The target was a death-on-curing family toxin from a type II toxin-antitoxin system of Methanoregula sp.: MSDLSVERVVVIHNDIIEEYGGERGVRDLATIENLIYYRLDCKGTIFYKASIVLHSICTEHPFIDGNKRTAFVVADNLLKDGGYCIQTSNDEVVKFMLEVAQYTHTIASVEKWIKENAFLQTA

The starting binder was a nanobody of 116 residues: EVQLVESGGGLVQAGGSLGLSCSASGLISIGYALGWYRQAPGKQREFVARISDEGYIKYADTVKGRFTISRDNAKNTVYLQMNSLKPEDTAVYYCSSLDFIFNRYWGQGTLVTVSS

Structure prediction before any mutation:
């Protein structure tokens, strides 16, 4: 179902750095590989898989910069591949991502937040 | 809703200086990158400079060393100081913001004319 790959995650990171600034680069490739090849190779909804992606990238910092934004965008891309989109305010997203980055969320609580804010795409 | 209003455009002699400002209404929150683009008659809009909420700055090669971007978060304002202006810098200058979730907003633009 998901076409998420190591290459796609790195491309997303590069695009984020190009748009927002910061230092480009992968600090820990093994974290990205483990996420893609092992942690996402599981049974679960797209919401559960998006929560793993968001939490892992945001807290394990596989990139030099832009881990919060990369985490969110990769998770959102995975949700979009599944026919959903996040629909909430920019400020709510920023608040949530800061909480995740400060280790105040589990994968389960991230999944809960995603389910509360993701909706079927209408067009 | 985010609204962006540019000011400071005008006519200036080649070699001169001009400062642009852009006031944002609505929320400038953590996660906004603010920047400047420009569009000369008959050409495509091009990137000039941007500054992120974390202070990361990028310039287009054509303006690097001559233009300086800065922001004042207390005033919700981004600035572009343009020095050593050339006739090639003549364009409508657009303020732009990019929020955390990649929605981009544009101002109406301010005209800068650099006479030879």

Numbering here is sequential along each chain and follows no antibody scheme. All structures and outcomes come from a prediction model rather than from measurement, and real binding may differ.

On the target, the site ran from a helix bearing Ile16, Glu19 and Tyr20, past loops around Gly22 and Asp65, to the basic pair Lys68 and Arg69. Alongside lay Asn90 and a hydrophobic patch of Phe72, Val73, Val93, Val94 and Met97. The nanobody covered that patch with Phe100, Ile101 and Phe102 of its third binding loop, CDR3. Its CDR1 lay against the target's Tyr20, Asn90 and Val94, while CDR2 supplied mostly charged contacts.

Each candidate was built on the best design so far, called the parent.

## Candidate 1

With p.Leu98Asn, the binder was predicted to bind the target less readily. In CDR3, Leu98 had rested against the target's Glu19 and Tyr20. Asparagine is similar in size but polar, so it probably made a poorer partner for the aromatic ring.

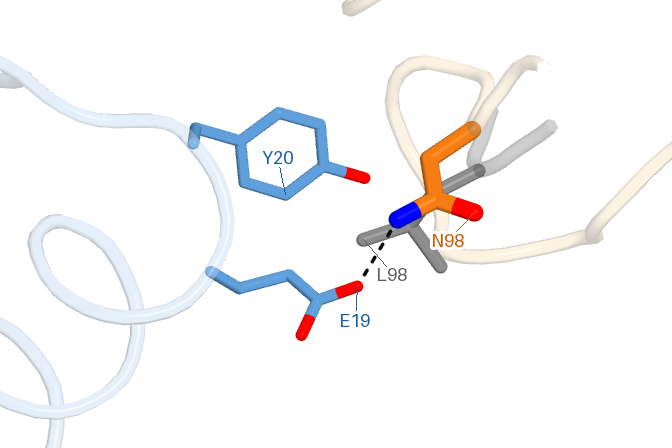
The p.Leu98Asn edit, with the old side chain in gray, the new one in orange, and target Glu19 and Tyr20 in blue. Throughout, dashed lines are the polar contacts of just the one model drawn; the text counts only contacts that most of the models share.

## Candidate 2

By the model's reckoning, p.Arg50Lys/p.Ser52Trp/p.Lys58Tyr/p.Leu98Tyr was a much weaker binder than the parent. In CDR2, Arg50 had hydrogen-bonded to the target backbone at Glu18 and Glu19, and Lys58 had formed a salt bridge with Glu18. The binder's Ser52 and Leu98 both bordered target Tyr20, which two large rings may have crowded, but the variant could not be placed reliably.

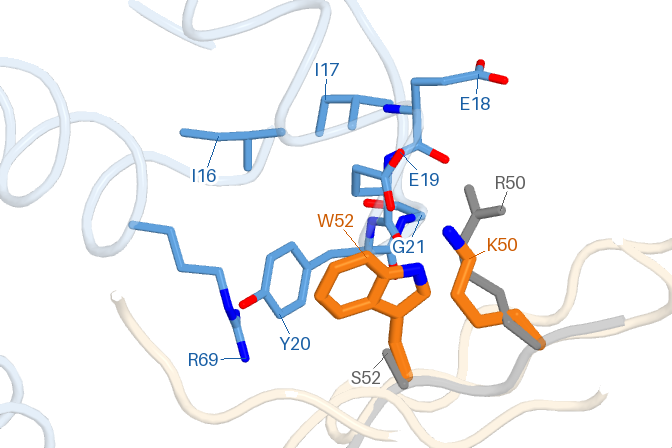
The p.Arg50Lys/p.Ser52Trp edits, laid onto the parent's pose, near target Ile16 through Gly21 and Arg69.

## Candidate 3

Predicted engagement of the target by p.Gly31Asp/p.Ala33Val waned sharply. In CDR1, Gly31 had grazed the target's Tyr20, Arg69 and Val94, while Ala33 sat against Tyr20. A new charge or a branched side chain may have fitted badly there, though the two effects could not be separated.

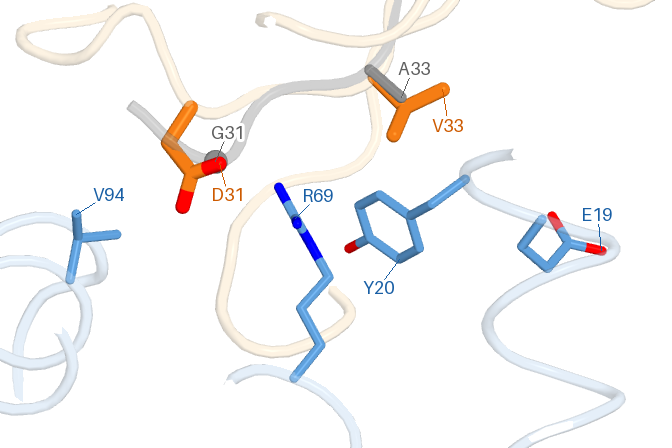
The p.Gly31Asp/p.Ala33Val edits, laid onto the parent's pose, near target Tyr20, Arg69 and Val94.

## Candidate 4

Carrying p.Ile101Val, the binder was expected to bind far less readily. Its Ile101 had lain against the target's Phe72 and Val93. Valine is just one carbon smaller and still hydrophobic, which suggested that reach into this patch mattered, although no dependable pose emerged to confirm it.

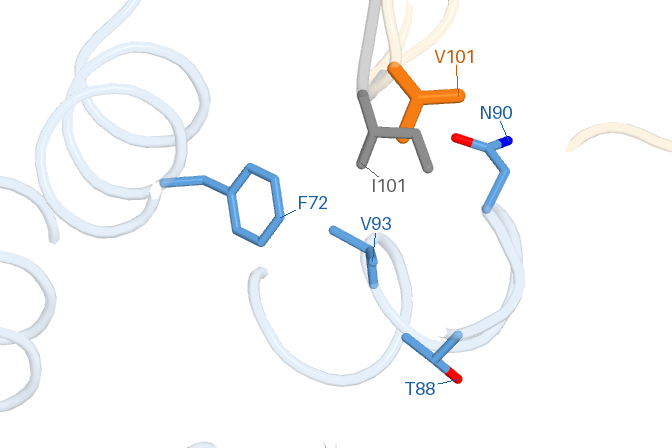
The p.Ile101Val edit beside target Phe72, Thr88, Asn90 and Val93.

## Candidate 5

The model rated p.Leu98Met a weaker binder than the parent. Methionine kept a hydrophobic side chain where leucine had met the target's Glu19 and Tyr20. Since asparagine had also lost ground, leucine's compact, branched shape probably counted as well as its hydrophobicity.

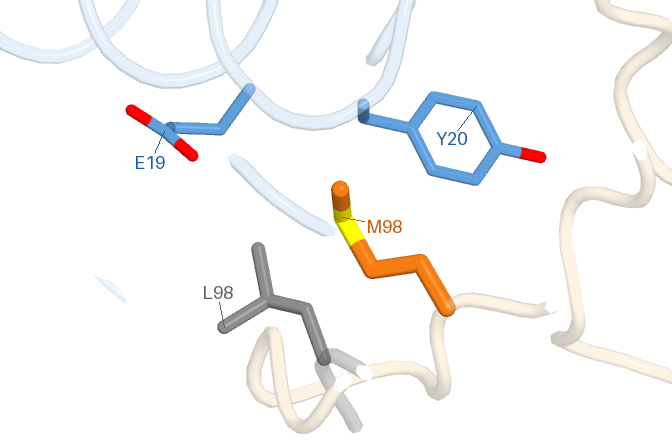
The p.Leu98Met edit beside target Glu19 and Tyr20.

## Candidate 6

Modelled engagement by p.Phe100Pro declined. The binder's Phe100 had nestled among the target's Lys68, Arg69, Phe72, Val93, Val94 and Met97, with a backbone hydrogen bond to Asn90. Proline removes the aromatic ring and constrains the backbone, and either could have unsettled the loop.

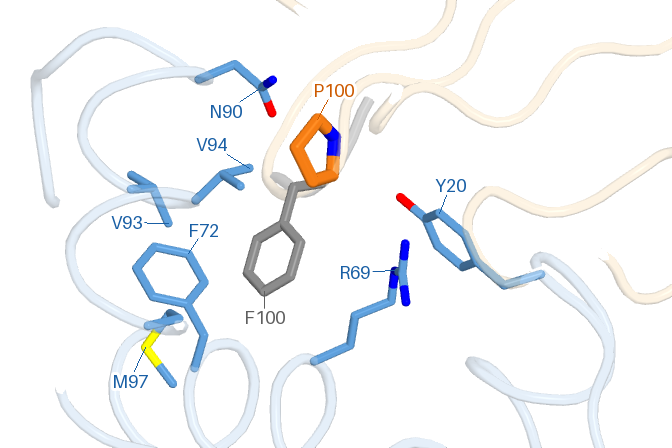
The p.Phe100Pro edit, laid onto the parent's pose, among target Arg69, Phe72, Asn90, Val93, Val94 and Met97.

## Candidate 7

With p.Ile30Asp/p.Tyr32Asn/p.Ile101Val/p.Phe102Gly, the binder was predicted to bind less readily. Its Ile30 and Tyr32 had touched target Val94 and Asn90, respectively, and its Phe102 had covered target Ile16, Tyr20 and Val73. Together with the shortening at position 101, these edits stripped nonpolar surface from two loops, a plausible cause of the loss.

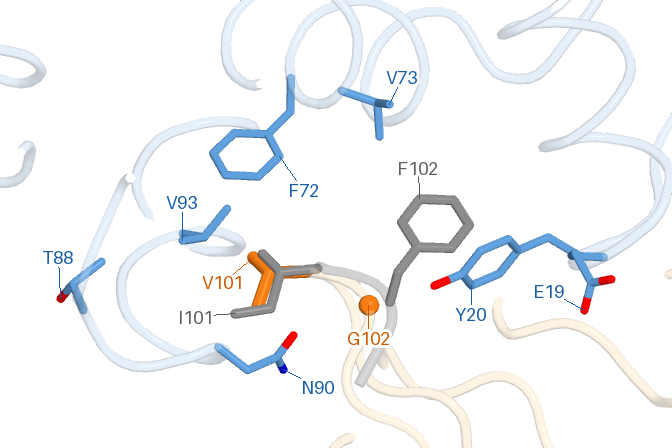
The p.Ile101Val/p.Phe102Gly edits, laid onto the parent's pose, near target Tyr20, Phe72, Val73 and Val93.

## Candidate 8

By the model's estimate, p.Gly31Asp/p.Ser52Thr/p.Glu54Asp/p.Ile101Phe was a weaker binder than the parent. The first three positions had made only glancing contact, whereas Ile101 had leaned on the target's Phe72 and Val93. A rigid ring may have suited that spot poorly, but without a trustworthy pose the cause stayed open.

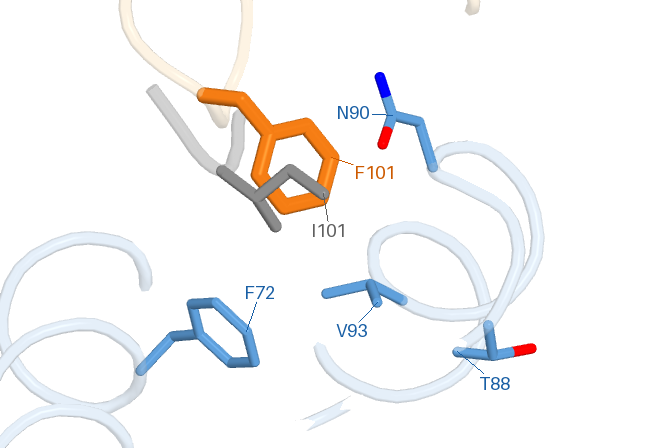
The p.Ile101Phe edit beside target Phe72, Thr88, Asn90 and Val93.

## Candidate 9

Computed engagement by p.Arg50Lys/p.Phe100Gln fell steeply. Lysine kept the charge of the binder's Arg50 but lacked its forked hydrogen-bonding group. Glutamine put a polar amide where a ring had met the target's hydrophobic patch. Either edit could have contributed.

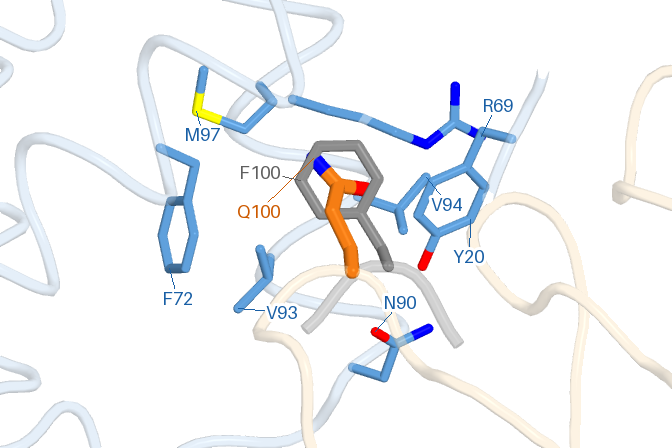
The p.Phe100Gln edit among target Arg69, Phe72, Val93, Val94 and Met97.

## Candidate 10

Given p.Tyr32Leu/p.Asp53Pro/p.Ile101Thr/p.Arg104Leu, the binder was expected to bind far less readily. The edits removed the charges behind two salt bridges, from binder Asp53 to target Arg69 and from binder Arg104 to target Glu19. They also replaced the ring beside target Asn90 and made position 101 smaller and more polar, so several losses may have added up.

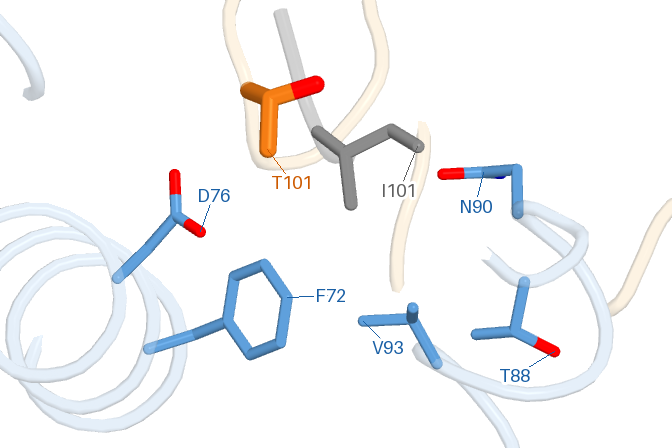
The p.Ile101Thr edit beside target Phe72, Asp76, Asn90 and Val93.

## Candidate 11

The model judged p.Leu27Ile/p.Ile30Leu/p.Asp99Gln/p.Phe102Ser a much weaker binder than the parent. The CDR1 edits were conservative. In CDR3, Asp99 had contacted the target's Tyr20 and Asn90, and serine could hardly cover target Ile16, Tyr20 and Val73 as Phe102 had. No single cause was isolated, and the starting design remained the parent.

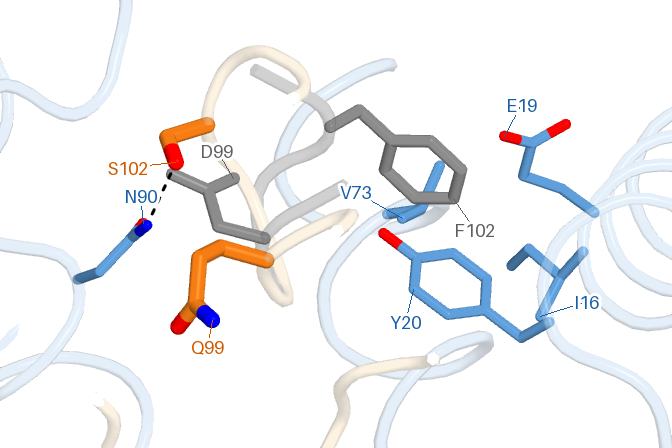
The p.Asp99Gln/p.Phe102Ser edits near target Ile16, Tyr20, Val73 and Asn90.

## Candidate 12

Predicted engagement by p.Arg50Val/p.Lys58Tyr intensified greatly, and both edits were carried forward. Two long, positive side chains gave up their contacts with the target's Glu18 and Glu19, and the pose shifted. Val50 now rested on target Tyr20, while Tyr58 lay across target Gly22 and Glu23 and hydrogen-bonded to Asp65.

Elsewhere, the binder's framework residue Phe47 met target Gly21, and its Ser52 engaged target Tyr20 and Asp65. In exchange, its Tyr56 left the target's two glycines, and its Asp99 lost a backbone hydrogen bond to target Tyr20. Glycines leave backbone exposed for flat rings to lie on, which may explain the gain. Tyr58 had also appeared in candidate 2, so its company evidently mattered.

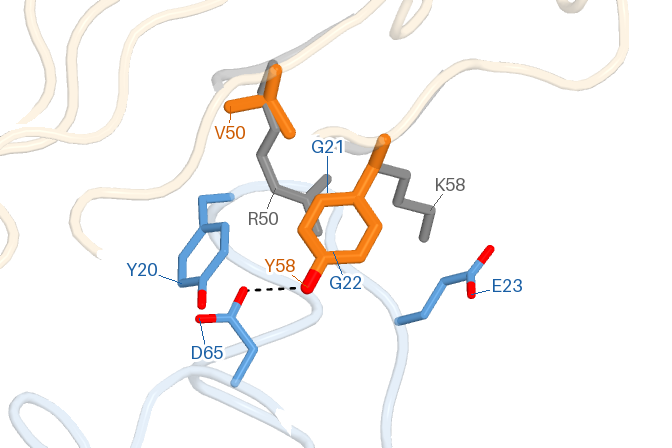
The p.Arg50Val/p.Lys58Tyr edits, with the old binder laid onto the new pose, near target Tyr20 through Glu23 and Asp65.

## Candidate 13

With p.Gly31Ala, the binder was predicted to bind more readily, and this became the parent. Glycine had only brushed the target's Arg69 and Val94, whereas alanine settled against Val94. The added methyl group probably filled a small hydrophobic gap, one less suited to the aspartate tried earlier.

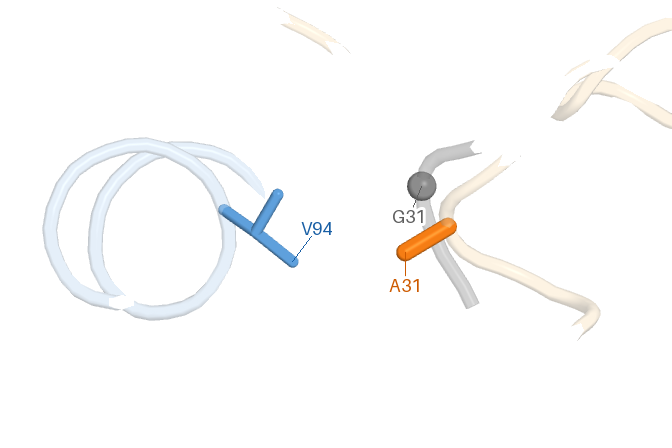
The p.Gly31Ala edit beside target Val94.

## Candidate 14

By the model's reckoning, p.Tyr58Lys/p.Ile101Thr was a far weaker binder than the parent. Lys58 merely skimmed the target's glycine loop and made no hydrogen bond to Asp65. Thr101 gave up isoleucine's packing against target Asn90 and Val93, along with the backbone bond to Asn90. The binder's Phe47 and Val50 also lost their contacts, although its Glu54 gained a hydrogen bond to target Asn67.

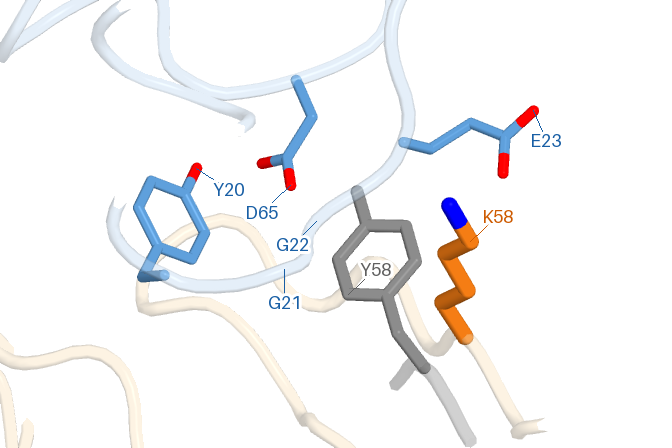
The p.Tyr58Lys edit near target Tyr20 through Glu23 and Asp65.

## Candidate 15

Modelled engagement by p.Asp99Thr/p.Phe100Ile waned sharply. Ile100 still reached the target's Arg69 and Phe72, but no longer Lys68, Val93, Val94 or Met97, and both edited positions lost their backbone hydrogen bonds. A salt bridge from binder Glu54 to target Lys68 went too. New contacts from the binder's Ile101 and Asn103 apparently could not compensate.

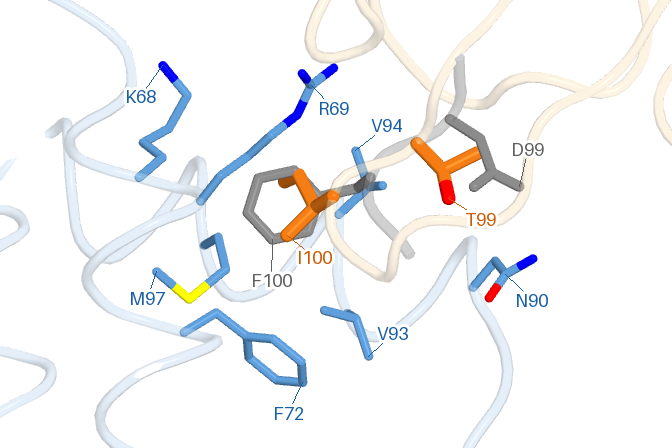
The p.Asp99Thr/p.Phe100Ile edits among target Lys68, Arg69, Phe72, Asn90, Val93, Val94 and Met97.

## Candidate 16

Carrying p.Phe102Ser, the binder was expected to bind less readily. Serine traded the ring's packing against target Ile16, Arg69 and Val73 for a hydrogen bond to Arg69. Meanwhile, the binder's Asp53 and Leu98 lost their bonds to that arginine, and its Tyr32 lost one to target Asn90. The ring may therefore have supported the surrounding polar contacts as well as covering hydrophobic surface.

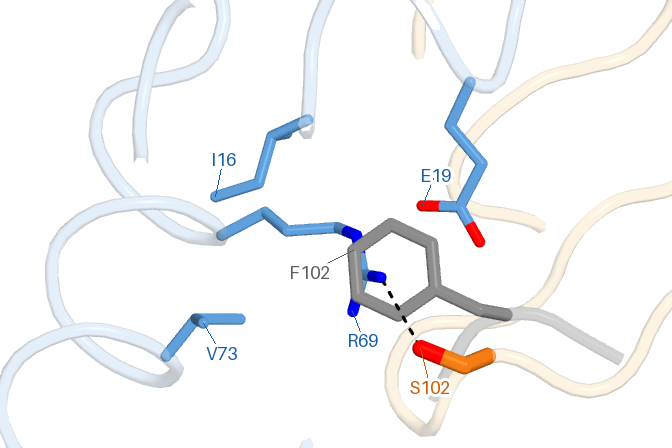
The p.Phe102Ser edit beside target Ile16, Glu19, Arg69 and Val73.

## Candidate 17

The model rated p.Ile28Asn/p.Ile30Asp/p.Tyr32Asp/p.Ile101Leu a stronger binder than the parent, and all four edits were kept. Leu101 retained isoleucine's contacts with target Asn90 and Val93 and also reached Phe72. In CDR1, two isoleucines with no lasting target contact became polar residues at the rim, while Asp32 gave up tyrosine's hydrogen bond to target Asn90 and lay loosely near Arg69. Leucine's different branching offered a plausible explanation, but it was never tested alone.

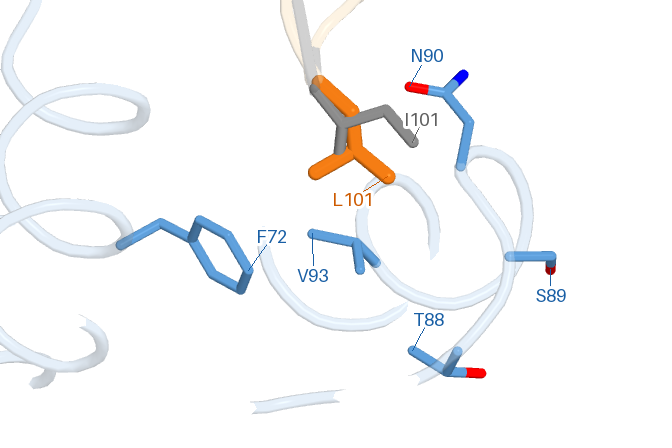
The p.Ile101Leu edit beside target Phe72, Thr88, Ser89, Asn90 and Val93.

## Candidate 18

Computed engagement by p.Tyr58Lys dropped steeply. Lysine still lay against the target's Gly21 and Gly22, but lost the contact with Glu23 and the hydrogen bond to Asp65. Binder Asp30 gained a contact with target Leu98, to little apparent benefit. This single edit suggested that, even near two acidic residues, a ring tipped with a hydroxyl fitted better than a flexible positive chain.

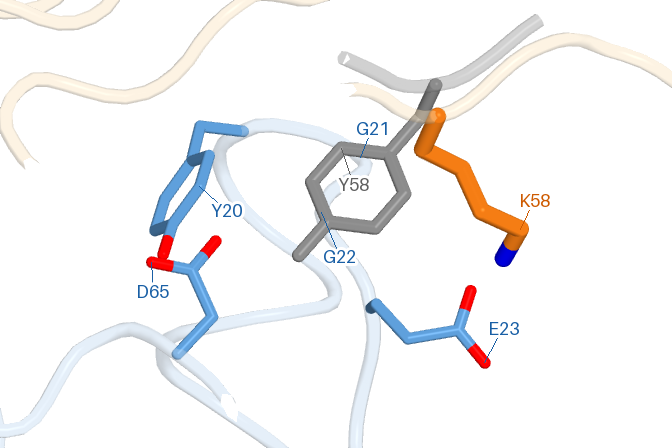
The p.Tyr58Lys edit near target Tyr20 through Glu23 and Asp65.

## The design and its lessons

The best design overall was candidate 17, predicted to bind far better than the starting nanobody. It carried p.Ile28Asn/p.Ile30Asp/p.Gly31Ala/p.Tyr32Asp/p.Arg50Val/p.Lys58Tyr/p.Ile101Leu, and its interface was modelled with confidence.

Its sequence was: EVQLVESGGGLVQAGGSLGLSCSASGLNSDADALGWYRQAPGKQREFVAVISDEGYIYYADTVKGRFTISRDNAKNTVYLQMNSLKPEDTAVYYCSSLDFLFNRYWGQGTLVTVSS

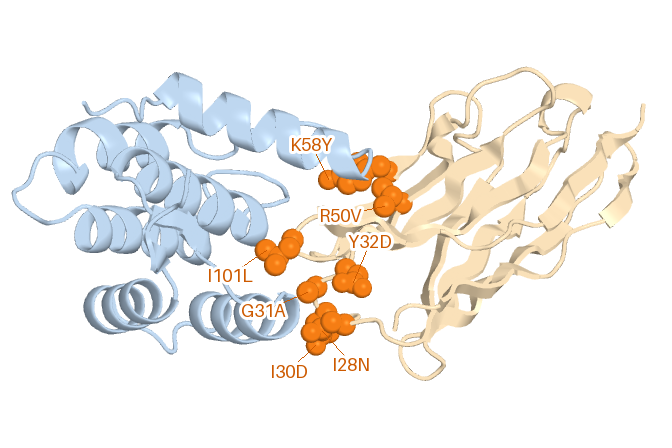
The whole final complex, with the target in pale blue, the binder in pale orange, and side chains that differ from the start as orange spheres.

The predictions favored a hydrophobic CDR3 at the heart of the interface: Leu98 against target Tyr20, Phe100 spanning the patch around target Phe72 and Val94, Leu101 reaching target Phe72 and Val93, and Phe102 over target Ile16 and Val73. Backbone hydrogen bonds tied this loop to the target's Arg69 and Asn90.

In CDR2, they favored tyrosine at position 58, lying on the target's glycine loop and bonding to Asp65, together with a compact valine at 50. The binder's Ser52 also bonded to that aspartate, and its acidic Asp53 and Glu54 faced the target's basic pair. In CDR1, a small alanine at 31 suited target Val94, while the rim accepted polar residues.

The predictions argued against shrinking the hydrophobic CDR3 side chains or making them polar, and against methionine at 98, proline at 100, or a return to lysine at 58.